# Fitting a nanobody to a bacterial HopJ effector

This site on a bacterial HopJ type III effector protein poses a mixed chemical problem: a binder must cover a cluster of phenylalanine rings while satisfying the charged side chains and backbone groups around it. All structures here are computer models, and every effect on binding is predicted from them rather than measured.

Target sequence: MQALKDGKADFEDTMAVISENYSFTPCSFRNGSGDLMVSNAVGQNEGSLKIFSFAHLNRLDKELTLQCFGRFYQDVLDTPDAKNHKNIRSFMISGWDGIKFSSRALQLK

Starting nanobody: QVQLQESGGGLVQPGGSLRLSCAASGDVFRINSVGWYRQSPGKQRELVATIKRDGSTYHVYSVKGRFTISRENAKNAWYLQMNSLKPEDTGVYYCHANLGPDVDSWGQGTQVTVSS

Here is the predicted structure of the unmutated complex.
């Protein structure tokens, strides 16, 4: 929400908003389906976990959620055949339908 | 791939100042941003300030005007100048380097204690 208000949000701005407003408890989550499915174990890929959890709690749609990754989303758009940033790439395809959390990672302070 | 070492913590009276240093080694060209975080007893680690590769900075409201994050490119070092320290600033301060949304590195922390 705050990232959209500023119009200049980057990844670090999203992390600042989350850190300032939420307490964090790591959990596992799944992203996508089939060949694109990313299984994220507890303690893995915590940047993506925080962003997806934040966006879920604030009811952000697919595109706004992707914007929370800042420049890393643009890097994915610029490199469609690359194999990095798998959580961004999977979410671009499956959106919220492919996301399943094992528990709640963020609690409002 | 990136190792961080903090220094400069200590005991200081309210109103005093400290300068924390963070030295990076290893694959330092991959660092996209550096941040300082702190953890008070019984609380979770929280953001204090960040500086991006392009030099732009962010400071959380509670430290804005008192703390300043900076970078020395020649030394692969980052600093947190902490002025007008308050007892609420007490905690372990961690240097954090971000290399990607799911790739980061943390220092071991340096203790800052603000007490009369």

Numbering is sequential along each chain and follows no antibody scheme.

Initially, the binder's CDR3 loop sets Pro101 against target Phe11, Phe69, Phe72 and His85, while Asp102 hydrogen-bonds to target Ser48. CDR1 and CDR2 meet the target's charged Asp10, Glu12, Glu20 and Arg71, and the framework extends the interface. Each variant is compared with the parent sequence, the best design so far.

## Pro101 to Tyr

Predicted binding after Pro101 to Tyr is weaker. Proline nestles among the target's aromatic rings, whereas the variant has no reliable binding pose. Tyrosine may be too large, and it also lacks proline's backbone constraint. Pro101 stays.

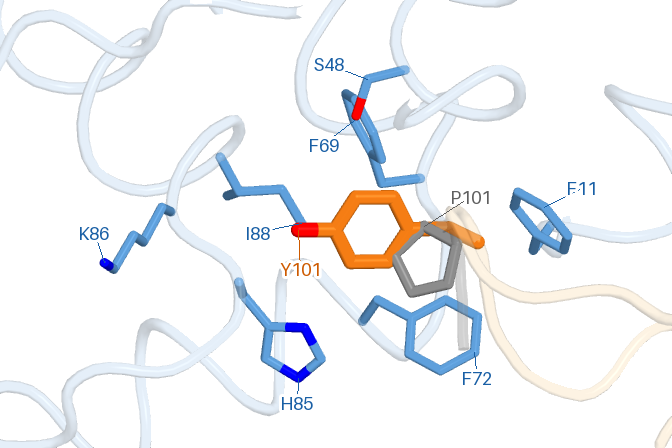
Pro101 to Tyr, with the old side chain in gray, the new in orange, and target residues including Phe11, Phe69, Phe72 and His85 in blue. These views use one predicted model apiece and draw its polar contacts as dashes; the text goes by what most predictions agree on, which may be fewer bonds.

## Ser33 to Arg and Pro101 to Leu

In the models, combining Ser33 to Arg with Pro101 to Leu appears to compromise binding. The parent's Ser33 hydrogen-bonds to target Glu12. Arginine could in principle pair with that acid, and leucine with the rings, yet the variant cannot be placed confidently. Either mutation could be responsible, and neither is kept.

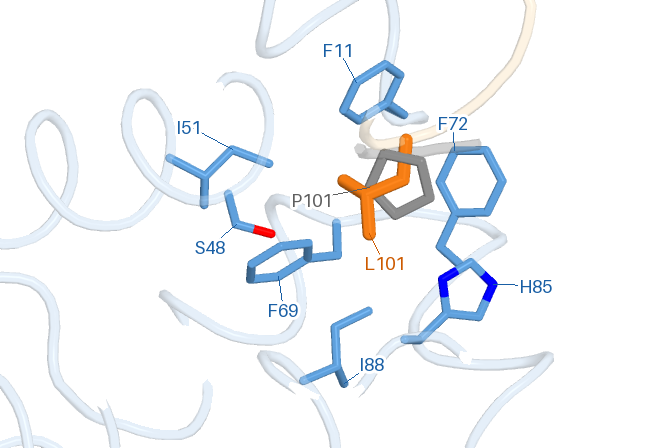
Pro101 to Leu beside target Phe11, Phe69, Phe72 and His85.

## Val103 to Arg

Val103 to Arg is predicted to be an affinity-enhancing change. Neither side chain touches the target consistently, although neighboring Asp102 now rests against target Ser48. The contacts offer no direct explanation; a subtle loop adjustment is one possibility. Arg103 joins the parent sequence.

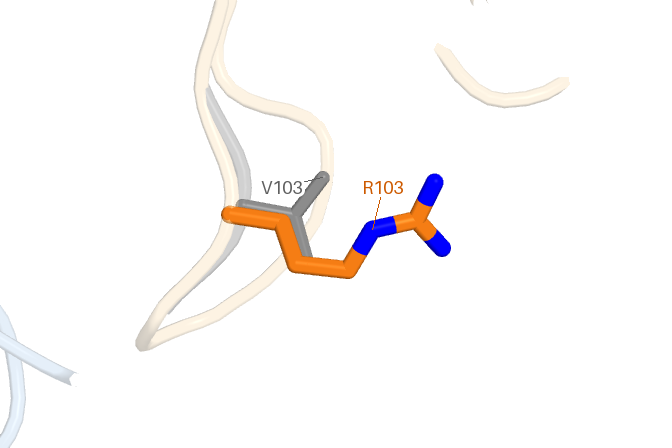
Val103 to Arg, with no target residue close enough to draw.

## Lys52 to Ala and Gly100 to Val

With Lys52 to Ala and Gly100 to Val, the interface is expected to become weaker. The binder adopts a different pose. Lys52 lies against target Glu12 in the parent, but alanine only grazes target Ser19. Valine presses on target Phe72, which glycine merely brushes, apparently without making up for the other changes. Both mutations are dropped.

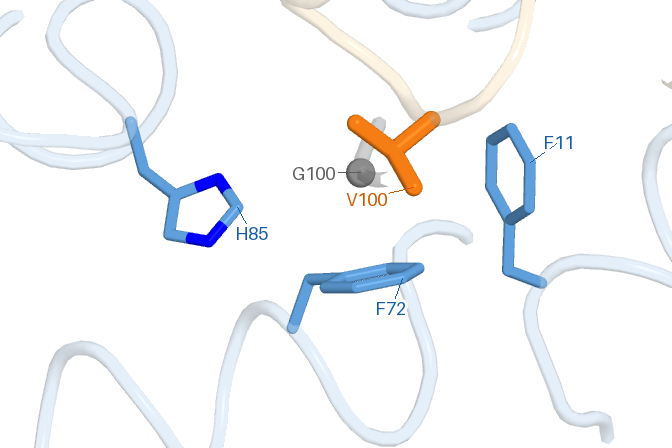
Gly100 to Val beside target Phe11, Phe72 and His85.

## Gly100 to Thr

Gly100 to Thr, applied to this parent, yields a much looser predicted binder. Glycine lightly touches target Phe11 and Phe72, and with threonine no dependable pose emerges. The loop in this sequence may not accommodate a branched side chain, so Gly100 stays.

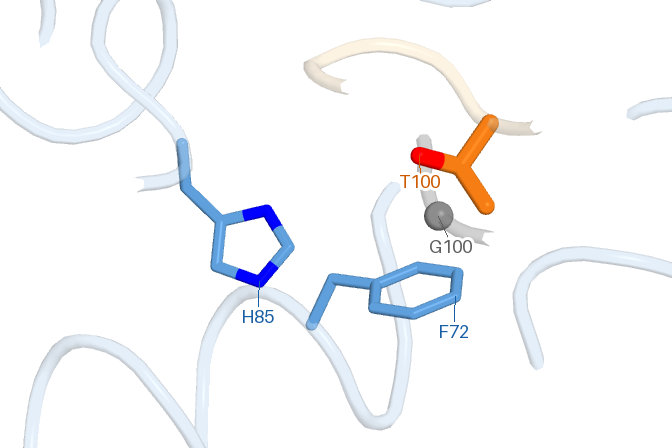
Gly100 to Thr beside target Phe72 and His85.

## Asn98 to Leu and Asp104 to Ser

Computed binding after Asn98 to Leu and Asp104 to Ser is stronger. Asparagine contacts target Phe11 alone, while leucine reaches target Phe72 too. Position 104 has no lasting contact before or after. Target Arg71 gains a hydrogen bond from binder Asn32, but also has the like-charged binder Lys52 nearby.

A nonpolar side chain plausibly suits the two rings better than an amide does, though removing the charge of Asp104 may contribute as well. Both mutations are carried forward.

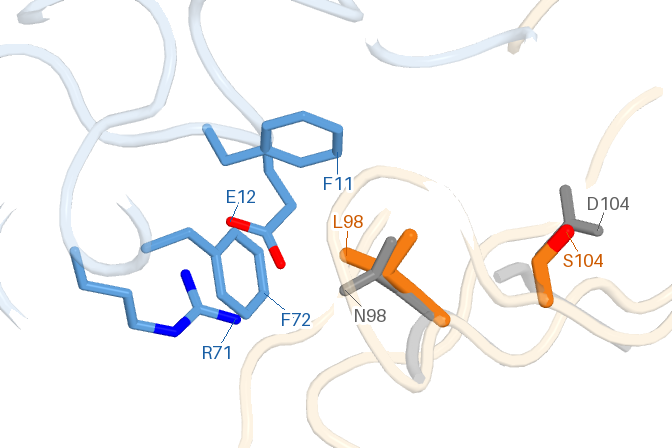
Asn98 to Leu and Asp104 to Ser, with target Phe11, Glu12, Arg71 and Phe72.

## Leu99 to Asp

In the calculations, Leu99 to Asp appears to compromise binding severely. Leucine only skims target Phe72, yet the variant has no convincing pose. That light contact hardly explains the loss; a carboxylate may be costly near the aromatic patch, or may disturb the loop. Leu99 is retained.

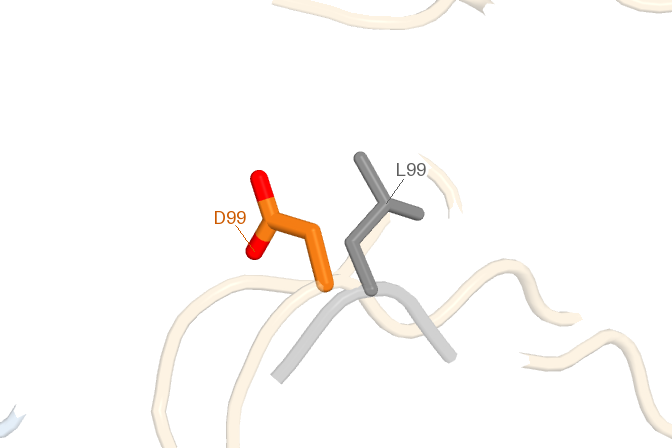
Leu99 to Asp, with no target residue near enough to show.

## Pro101 to Thr and Asp102 to Gly

Pro101 to Thr with Asp102 to Gly is modelled as a strongly affinity-reducing change. In the parent, proline covers the aromatic cluster, while aspartate hydrogen-bonds to the target's Ser48 side chain and the backbone of its Gly47 and Ser48. Removing both anchors, and probably loosening the loop, leaves no reliable pose. The parent sequence stands.

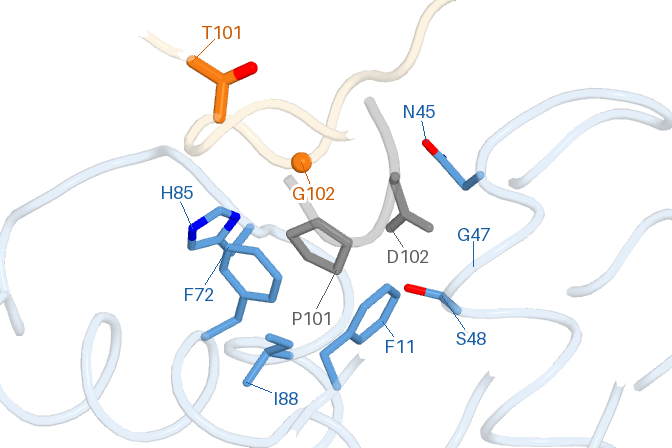
Pro101 to Thr and Asp102 to Gly, laid onto the parent's pose near target Phe11, Gly47, Ser48 and Phe72.

## Ser33 to Trp and Pro101 to Arg

Under Ser33 to Trp and Pro101 to Arg, the interface is predicted to become far weaker. The variant's placement is uncertain. Tryptophan may crowd the spot where serine bonds to target Glu12, and arginine brings a long, charged chain to the rings that proline covers. Neither is adopted.

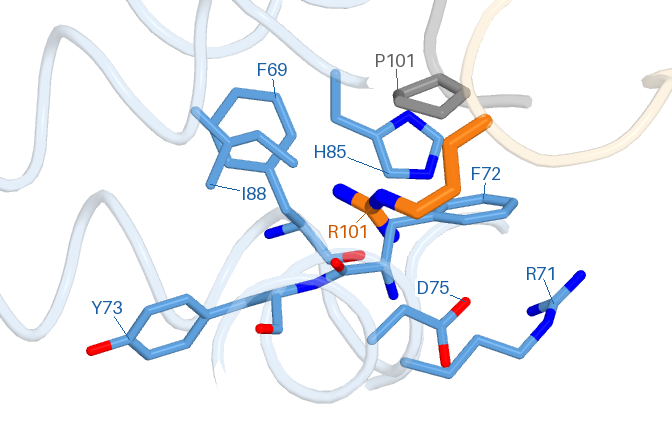
Pro101 to Arg, laid onto the parent's pose near target Phe69, Arg71, Phe72 and His85.

## Asn32 to Gly and Tyr58 to Lys

Applying Asn32 to Gly and Tyr58 to Lys yields a far looser binder in the models. The parent's Asn32 contacts target Arg71 and Phe72, while Tyr58 lies on target Ala16 and Glu20 and hydrogen-bonds to the latter. The variant finds no trustworthy pose, which suggests that a positive charge offered to that glutamate cannot replace these contacts. Both mutations are discarded.

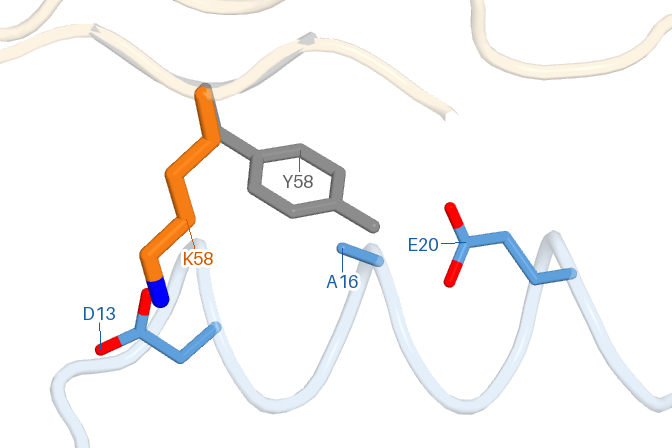
Tyr58 to Lys, laid onto the parent's pose beside target Asp13, Ala16 and Glu20.

## Gly100 to Tyr

Predicted binding after Gly100 to Tyr is much weaker. Glycine just reaches target Phe72, but adding a ring leaves the complex without a clear pose. Tyrosine's bulk or its narrower backbone preferences may distort CDR3. The parent is unchanged.

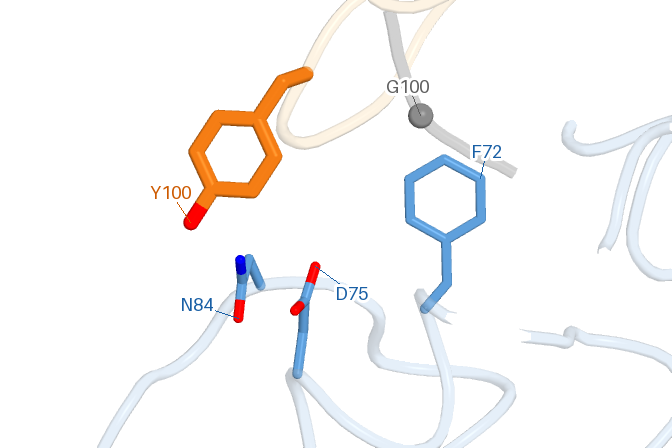
Gly100 to Tyr, laid onto the parent's pose near target Phe72, Asp75 and Asn84.

## Asn32 to Met and Lys52 to Asn

According to the models, Asn32 to Met with Lys52 to Asn appears to compromise binding greatly. In a changed pose, methionine contacts target Phe11, Glu12 and Phe72, and Asn52 hydrogen-bonds to target Ser19. These contacts seem a poor trade for Asn32's hydrogen bond to target Arg71 and Lys52's salt bridge to target Asp10. Neither mutation is kept.

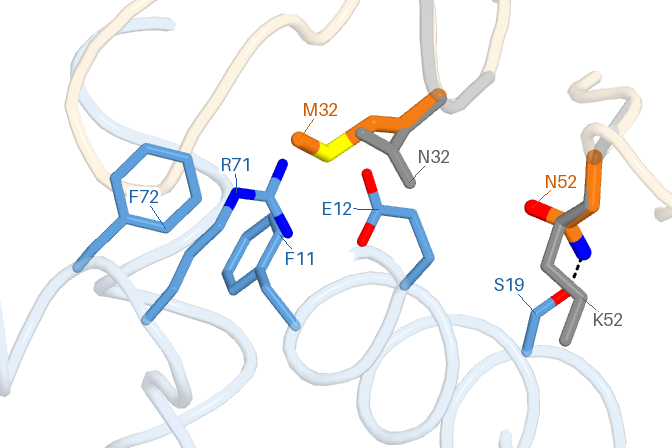
Asn32 to Met and Lys52 to Asn, with the old binder laid onto the new pose near target Phe11, Glu12, Ser19, Arg71 and Phe72.

## Ser33 to Thr

Ser33 to Thr is computed to be a sharply affinity-reducing change. The residue now hydrogen-bonds to target Arg71 instead of target Glu12. Farther away, binder Gln44 loses its bond to the backbone of target Phe24, and binder Leu47 loses its hold on target Ala16 and Ser19. One extra methyl group seems enough to unseat part of the framework. Ser33 stays.

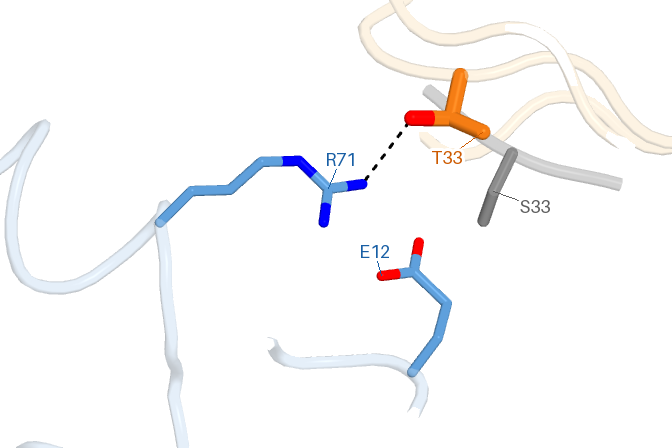
Ser33 to Thr beside target Glu12 and Arg71.

## Gly100 to Ala and Asp102 to Glu

With Gly100 to Ala and Asp102 to Glu, the interface is expected to become much weaker. No well-defined pose remains. Glutamate keeps the charge but may overshoot aspartate's hydrogen bonds to target Gly47 and Ser48, and alanine could also alter the loop near target Phe72. The pair is set aside.

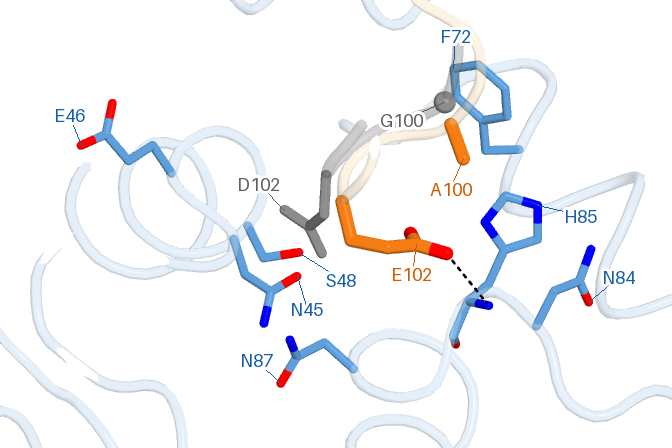
Gly100 to Ala and Asp102 to Glu, with target Asn45, Ser48, Phe72 and His85.

## Tyr58 to Leu and Pro101 to Lys

Introducing Tyr58 to Leu and Pro101 to Lys yields a far looser predicted binder. The variant cannot be positioned reliably. Leucine has no hydroxyl to offer target Glu20, and lysine would probably be costly to bury among the target's phenylalanines. Neither mutation goes forward.

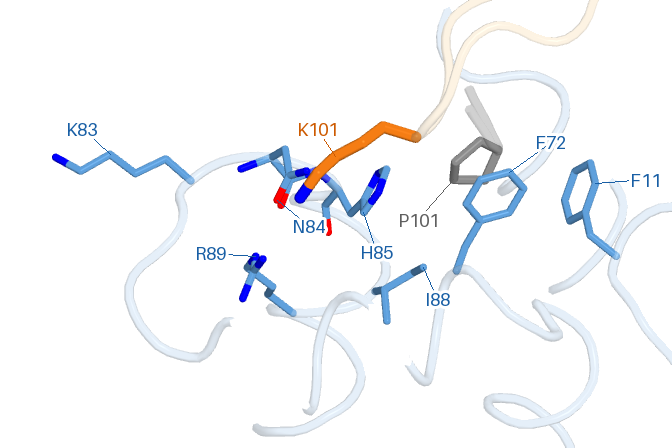
Pro101 to Lys, laid onto the parent's pose near target Phe11, Phe72 and His85.

## Gly100 to Thr alongside Leu98 and Ser104

Predicted binding after Gly100 to Thr is far stronger. Where glycine grazes target Phe72, threonine rests on target His85, taking over that contact from Pro101. Pro101 gains a backbone-to-backbone hydrogen bond with target Gly47, and Asp102 gains a bond to target Asn87. Binder Asn32 now bonds to target Arg71 through its own backbone, while Tyr58 loses its packing against target Glu20 but keeps the hydrogen bond.

The same mutation fares far worse in the earlier parent, which differs only in having Asn98 and Asp104. Leu98, Ser104 or both may therefore let the loop accept threonine. Thr100 is kept.

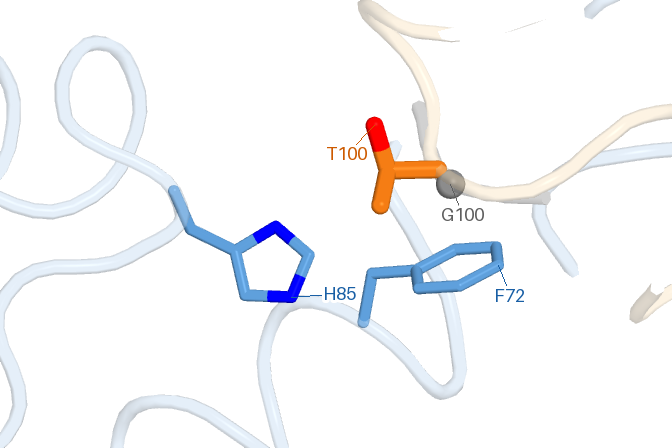
Gly100 to Thr with target Phe72 and His85.

## The resulting design

The best design combines Asn98 to Leu, Gly100 to Thr, Val103 to Arg and Asp104 to Ser, all in CDR3. Its interface is modelled with confidence, and its predicted binding is far stronger than the starting nanobody's.

Final sequence: QVQLQESGGGLVQPGGSLRLSCAASGDVFRINSVGWYRQSPGKQRELVATIKRDGSTYHVYSVKGRFTISRENAKNAWYLQMNSLKPEDTGVYYCHALLTPDRSSWGQGTQVTVSS

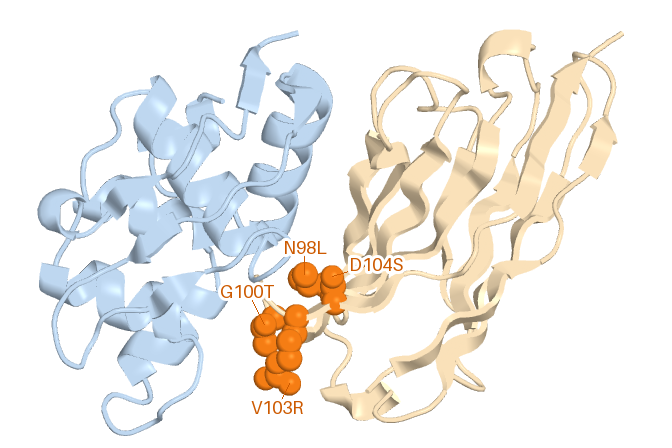
The whole final complex, with the target in pale blue, the binder in pale orange and the mutated side chains as orange spheres.

## What this target wants from a binder

The predictions favor nonpolar side chains of modest size over the target's phenylalanines: proline at binder position 101 and probably leucine at 98. Beside them, the short carboxylate of Asp102 bonds to target Ser48 and Asn87. Threonine at 100 is favored only in the background containing Leu98 and Ser104, so a rejected mutation can merit retesting once its neighbors change. Arg103 helps without a steady contact of its own.

Around this center, the models favor keeping the binder's polar pairings: Asn32 with target Arg71, the small Ser33 with target Glu12, Lys52 with target Asp10, and Tyr58 with target Glu20. The framework takes part too, with Gln44 on target Ser23 and Phe24, Leu47 on target Ala16 and Ser19, Val60 on target Glu20, and Glu46 in a salt bridge with target Lys109.

The predictions disfavor aspartate at binder position 99, tyrosine at 100 and even the conservative threonine at 33. Every variant that replaces Pro101 also loses, though only tyrosine is tested alone. Asn32, Lys52, Tyr58 and Asp102 change only in double mutants, so their individual importance is less certain, but each such comparison favors leaving them in place.